The target was MobC, a plasmid mobilization protein of the Pseudomonas relaxosome. Its site was an extended, mostly helical surface, mixing nonpolar and charged side chains and bordered by loops.

Target sequence: MPSKKPLLSARVDPDTKSLFDERAASLNMTTAALLEKLVEAFLQKPSPEPSAMAKAEPAEAGKAKARVDVPLAPSEGKALEQLAGEMGWSRSKYLAQLFRVHLSSEPRFSEKELLELRQVTMQLSALGRNVNQIARALNVSLDHANQAHAVQWETMHKVIDLHRQFVKRLVKSNLDYWGMNDGEQ

Starting 68-residue minibinder: MSSSSSSSSRRRRRRLLRELLEVTDRQQEIYEKYKSSGGSDSDELPKEYNRYGQRLFEIYRELLELEE

In silico complex, binder last:
Amino acid sequence: MPSKKPLLSARVDPDTKSLFDERAASLNMTTAALLEKLVEAFLQKPSPEPSAMAKAEPAEAGKAKARVDVPLAPSEGKALEQLAGEMGWSRSKYLAQLFRVHLSSEPRFSEKELLELRQVTMQLSALGRNVNQIARALNVSLDHANQAHAVQWETMHKVIDLHRQFVKRLVKSNLDYWGMNDGEQ
Amino acid sequence: MSSSSSSSSRRRRRRLLRELLEVTDRQQEIYEKYKSSGGSDSDELPKEYNRYGQRLFEIYRELLELEE
Repeated sequence: MPSKKPLLSARVDPDTKSLFDERAASLNMTTAALLEKLVEAFLQKPSPEPSAMAKAEPAEAGKAKARVDVPLAPSEGKALEQLAGEMGWSRSKYLAQLFRVHLSSEPRFSEKELLELRQVTMQLSALGRNVNQIARALNVSLDHANQAHAVQWETMHKVIDLHRQFVKRLVKSNLDYWGMNDGEQ
Repeated sequence: MSSSSSSSSRRRRRRLLRELLEVTDRQQEIYEKYKSSGGSDSDELPKEYNRYGQRLFEIYRELLELEE
């Protein structure tokens, strides 16, 4: 079980390092954080922008500063482990997420739901390019086109409708889990 | 001190999920209208469908970014 990332280092010119440090500071990041993101991007791995949360957590001396110990009865600990496992989370993550849901009134995705959302997003990225291509082809074909594009539209929509049905189930199940149905029939 | 996390962006995930359902329903409606018109009504239906498709993709990305 990897608990820590291995070290990657390199020697650079002092001027290059100064510019890199300055760039990282302008992005509100450490030098190491910026380097890690650049390595991830080079390997064609998506790299998130510094989050508003990172920007909004400025003056902390350390990280994870607010730690709470929560004594539980044995049966409660067992239930917590089972509930956390169903979400794909550790016990401590489950408690943190439950509290975050309470504070924000925002739902949170389980690990399975997040994986499914990533898969849908990747598939729709490819289909989104095809939808855009079909929309552009329809604009061209409306000049003088036949109805061959109507068949392609129907095929494209069948794929989109399958994704739509899947996403509707995912969304409803997630909102149900957190008790956040807002009067939906 | 994050003013943007909970207090100012209240129910952002919930709103995105709701919008997601609405966008997919709107795309279905546009498709049915296009289909019933024989696909030659006007340019507006394909453009509108594409706009919702772009919004759909943006919603998915925003949801994933919130989880990262």

All structures and binding outcomes were computed predictions of the interface, with no experimental support. Each variant was made from the best design so far, called the reference. Residues numbered above 100 belong to the target, and the rest to the binder.

## Variant 1: position 46

Proline 46, which lay against target Leu138 from the binder's third helix, was changed to methionine. Of the two designs, the better predicted binder was the variant, which became the reference. Met46 reached Gln152, Trp153 and Met156, and binder Ser42 and Leu45 also engaged Trp153, although the Asp25 salt bridge to Lys168 was lost. A longer, flexible nonpolar side chain probably suited this patch, and removing proline may have eased the helix.

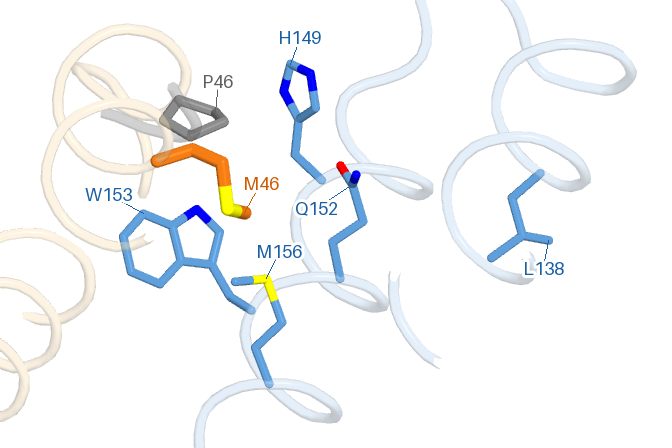
Proline 46 (old side chain, gray) to methionine (new, orange), with target Leu138, Gln152, Trp153 and Met156 (blue). Only one of the repeated predictions is pictured each time, with dashes for its possible hydrogen bonds; some don't hold up in repeat predictions, and the text doesn't count them.

## Variant 2: position 21

Leucine 21, nestled against Val167, Lys168 and Val171 from the second helix, was changed to phenylalanine. This form was predicted to perform far worse than the reference. No reliable binding arrangement emerged, so contacts offered no explanation, but the ring may have been too bulky.

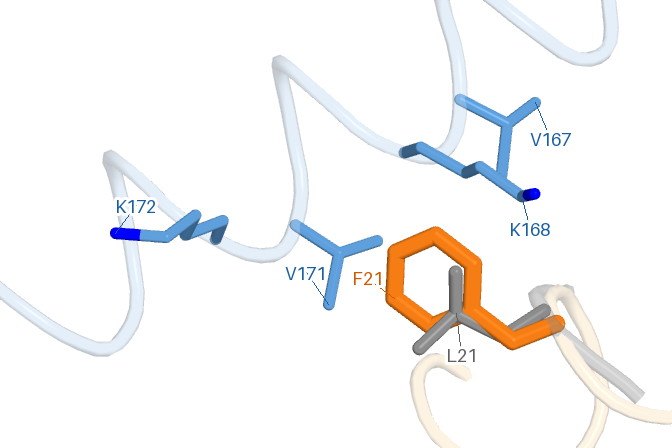
Leucine 21 to phenylalanine, overlaid on the earlier pose with target Val167, Lys168 and Val171.

## Variant 3: position 28

Glutamine 28, resting on Arg164 from the second helix, was changed to serine. With this replacement, predicted binding was reduced. Ser28 still touched Arg164, and binder Arg14 gained a salt bridge to Glu184, so the contacts did not account for the decline.

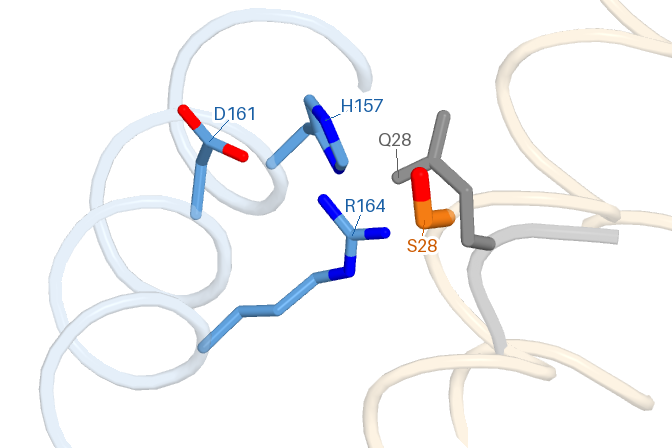
Glutamine 28 to serine, with target His157, Asp161 and Arg164.

## Variant 4: positions 49 and 68

Tyrosine 49 and glutamate 68 were both changed to histidine. Tyr49, in the third helix, had covered Trp153, Met156 and Ile160, while terminal Glu68 had no lasting target contact. The better predicted binder was the reference, by far. The variant could not be placed with confidence. Loss of the larger aromatic surface at position 49 was the likelier cause, though neither replacement was tested alone.

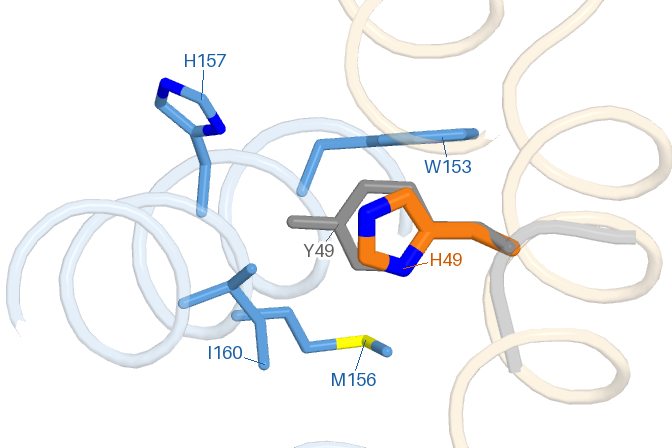
Tyrosine 49 to histidine, overlaid on the earlier pose with target Trp153, Met156 and Ile160.

## Variant 5: position 28

Glutamine 28, the neighbor of Arg164, was changed to histidine. In the model, this form performed on a par with the reference and was not retained. His28 kept the Arg164 contact, while small packing gains elsewhere accompanied the loss of the hydrogen bond from Ser42 to Trp153. Histidine perhaps preserved a reach that serine lacked.

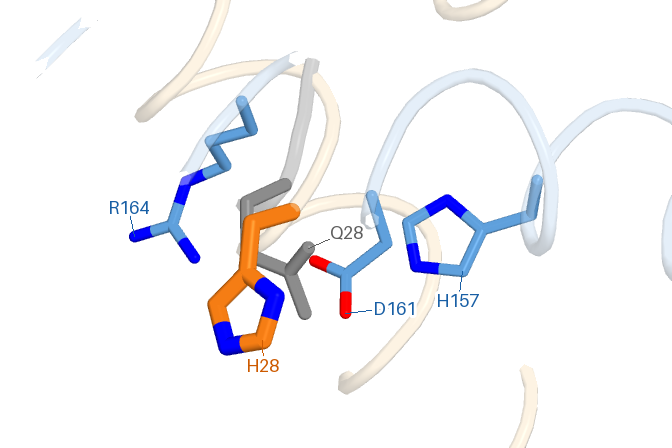
Glutamine 28 to histidine, with target His157, Asp161 and Arg164.

## Variant 6: position 64

Leucine 64, which met Leu117, Arg118 and Thr121 late in the third helix, was changed to phenylalanine. Predicted binding was sharply reduced. No dependable complex was obtained; as at position 21, a rigid ring may not have fitted a space that accommodated leucine.

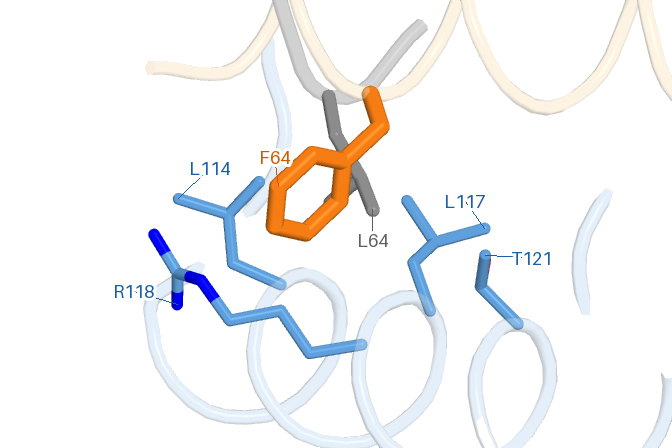
Leucine 64 to phenylalanine, overlaid on the earlier pose with target Leu117, Arg118 and Thr121.

## Variant 7: positions 56 and 57

In the third helix, leucine 56 was changed to alanine and phenylalanine 57 to tyrosine. Both had touched Leu124, and Phe57 also Ser125. Of the two designs, the reference was expected to bind better. Ala56 only grazed Leu124, while Tyr57 kept its partners and added Thr121. Far away, binder residues 11 to 13 lost backbone hydrogen bonds to Glu106. Thinner packing or the cost of burying a hydroxyl could have contributed, but the effects were not separated.

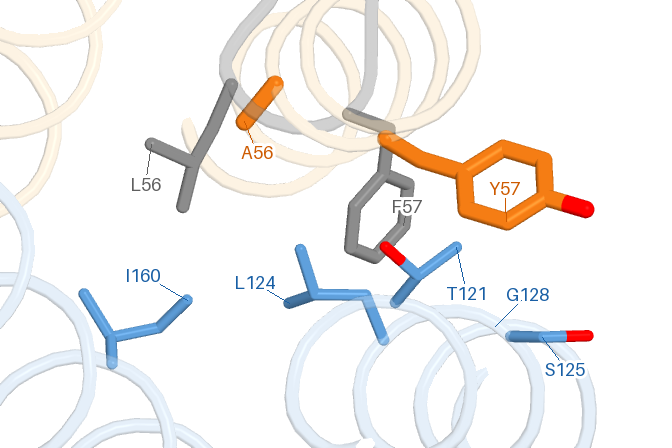
Leucine 56 to alanine and phenylalanine 57 to tyrosine, with target Thr121, Leu124 and Ser125.

## Variant 8: position 60

Tyrosine 60, spread over Leu117, Val120, Thr121, Leu124 and Phe166 from the third helix, was changed to glutamine. This form was predicted to outperform the reference and was carried forward. Gln60 kept contact with Leu117 and Thr121 and formed hydrogen bonds to Thr121 and His163. Among other shifts, binder Leu20 gained Val171, Leu21 gained Lys172, and Asp25 moved its salt bridge from Arg164 to Lys168. The slimmer amide probably satisfied polar groups within this largely nonpolar patch and let the neighboring helix settle.

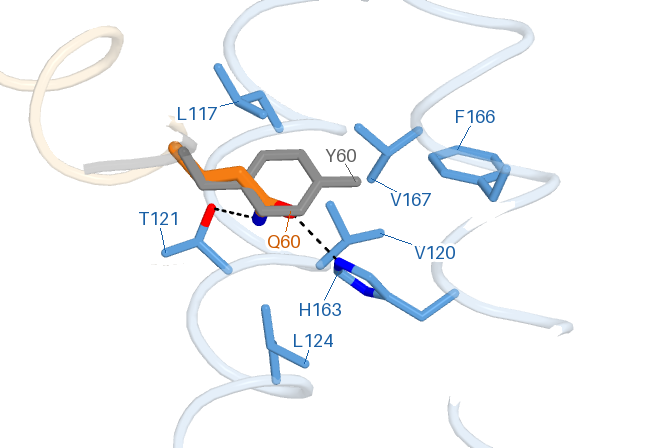
Tyrosine 60 to glutamine, with target Leu117, Thr121, Leu124 and His163.

## Variant 9: position 27

Glutamine 27, another second-helix contact of Arg164, was changed to isoleucine. With this replacement, computed binding fell steeply. The model yielded no trustworthy pose to explain why, although a branched hydrocarbon may have been a poor neighbor for the charged arginine.

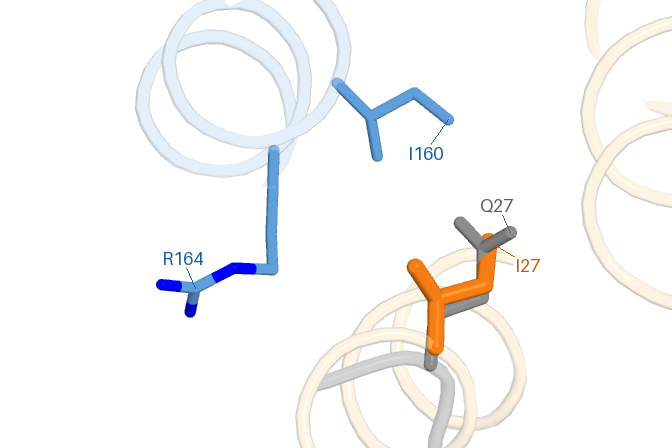
Glutamine 27 to isoleucine, overlaid on the earlier pose with target Ile160 and Arg164.

## Variant 10: positions 5 and 24

Serine 5 was changed to aspartate and threonine 24 to serine. Ser5, in the first helix, had no stable target partner; Thr24, in the second, touched Arg164 and shared a backbone hydrogen bond with it. The better predicted binder was the variant, and both replacements entered the reference. Asp5 remained unengaged, while Ser24 stayed against Arg164, now with a side-chain hydrogen bond. The salt bridge from Arg18 to Asp182 was lost. Serine may have oriented its hydroxyl more freely, but neither replacement could be credited alone.

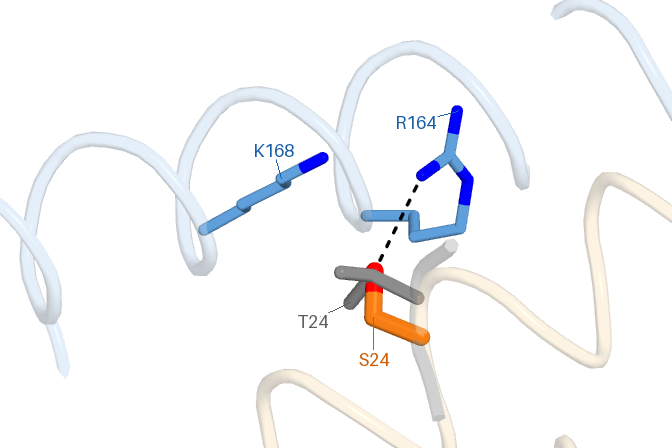
Threonine 24 to serine, with target Arg164 and Lys168.

## Variant 11: positions 28 and 63

Glutamine 28, now hydrogen-bonded to Arg164, was changed to histidine, and leucine 63, against Phe109 from the third helix, to glutamine. This form fared far worse than the reference in the prediction. His28 bonded to Asp161 and Arg164, but the binder shifted: Gln63 lay on Thr121, and Arg12 and Arg13 lost their backbone bonds to Glu106. Since His28 had been tolerated earlier, suspicion fell on losing the nonpolar partner of Phe109.

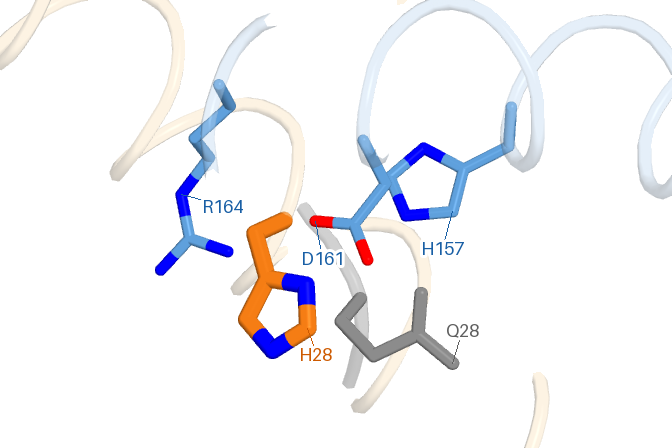
Glutamine 28 to histidine, with target His157, Asp161 and Arg164.

## Variant 12: position 4

Serine 4, a loop residue without persistent target contact, was changed to proline. Predicted binding was maintained, and the reference stood. Pro4 likewise found no partner, which probably explained the tolerance.

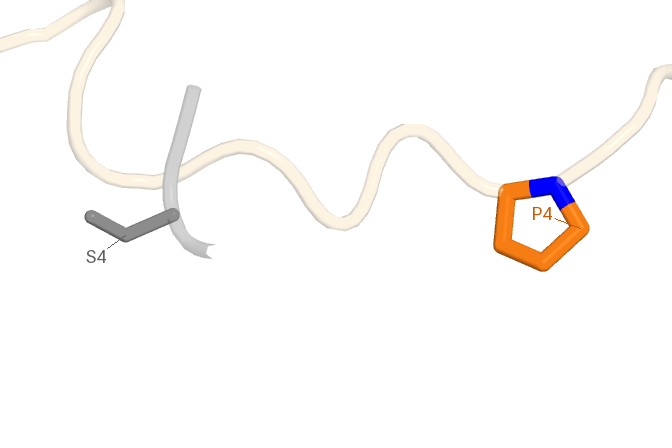
Serine 4 to proline, with the old binder overlaid on the new pose and no target residue near enough to draw.

## Variant 13: positions 10 and 63

Arginine 10 was changed to histidine and leucine 63 to glutamine. Arg10, in a loop, had brushed Leu103, Ser104 and Glu106, while Leu63 leaned on Phe109. Of the two designs, the reference was much the better predicted binder. The variant had no well-defined placement. A second large decline involving Gln63 strengthened the case against it.

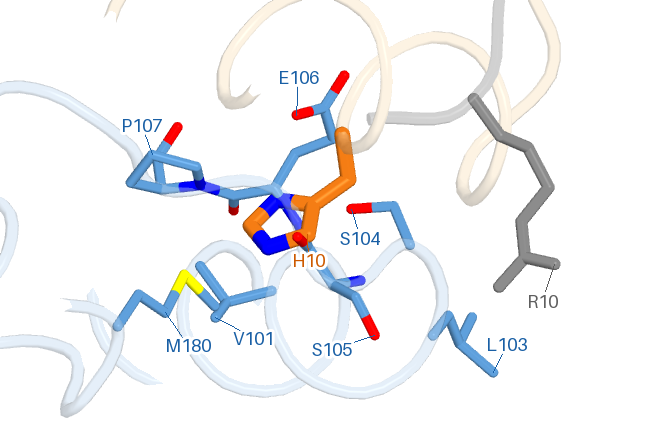
Arginine 10 to histidine, overlaid on the earlier pose with target Leu103, Ser104 and Glu106.

## Variant 14: position 10

Arginine 10, with its glancing contacts, was changed to histidine alone. This form was predicted to perform about as well as the reference and was not adopted. His10 merely skimmed Glu106. Its tolerance pointed to Gln63 as the main liability in the preceding variant.

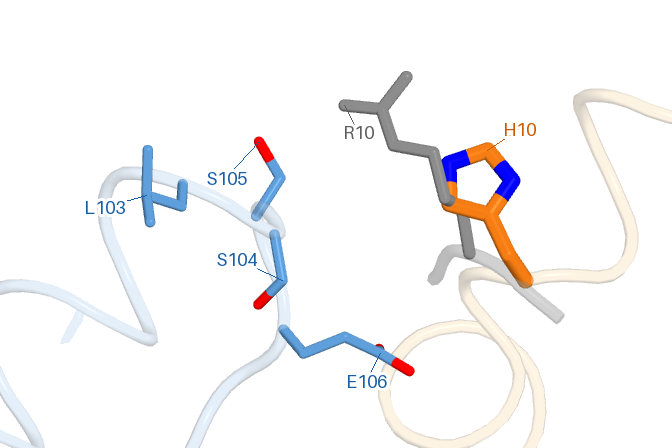
Arginine 10 to histidine, with target Leu103, Ser104, Ser105 and Glu106.

## Variant 15: positions 1 and 28

Methionine 1, at the unengaged terminus, was changed to serine, and glutamine 28, bonded to Arg164, to histidine. Expected binding was essentially unchanged, and the reference was kept. Ser1 stayed free, and His28 touched Arg164 without the hydrogen bond, suggesting that this bond was dispensable.

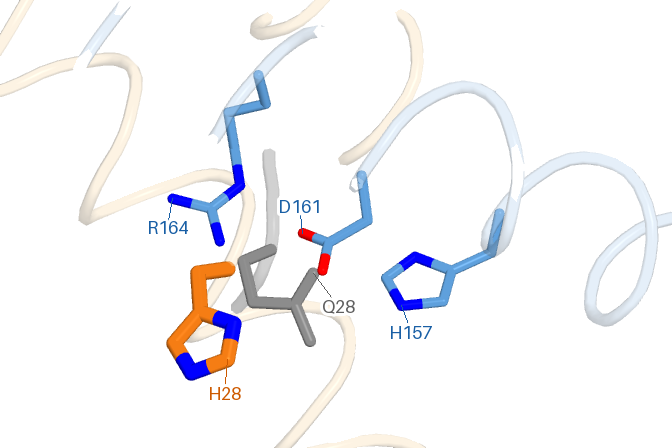
Glutamine 28 to histidine, with target His157, Asp161 and Arg164.

## The resulting design

The best design was variant 10, predicted to bind far better than the start, with a confidently modelled interface. It carried serine 5 to aspartate, threonine 24 to serine, proline 46 to methionine and tyrosine 60 to glutamine.

Final sequence: MSSSDSSSSRRRRRRLLRELLEVSDRQQEIYEKYKSSGGSDSDELMKEYNRYGQRLFEIQRELLELEE

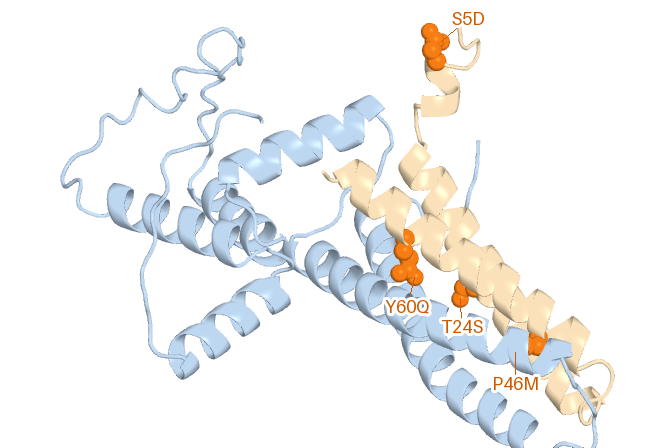
The final complex, with the target pale blue, the binder pale orange and side chains differing from the start as orange spheres.

The predictions favored two binder helices bearing closely fitted nonpolar side chains. Leu17, Leu20 and Leu21 covered the target around Val171; Met46 joined Tyr31, Tyr34 and Tyr49 around Trp153; Phe57 met Leu124; and Leu63 and Leu64 met Phe109 and Leu117, respectively. Polar groups completed the fit: Gln60 at Thr121, Ser24 and glutamine or histidine at position 28 beside Arg164, Asp25 opposite Lys168, and backbone bonds from binder residues 12 to 14 to Glu106.

The predictions disfavored phenylalanine at binder positions 21 and 64, isoleucine at 27, serine at 28 and, by inference, a polar amide at 63. Less certainly, they argued against histidine at 49 and against pairing alanine at 56 with tyrosine at 57. Matching local size and polarity appeared to serve this target better than adding hydrophobic bulk.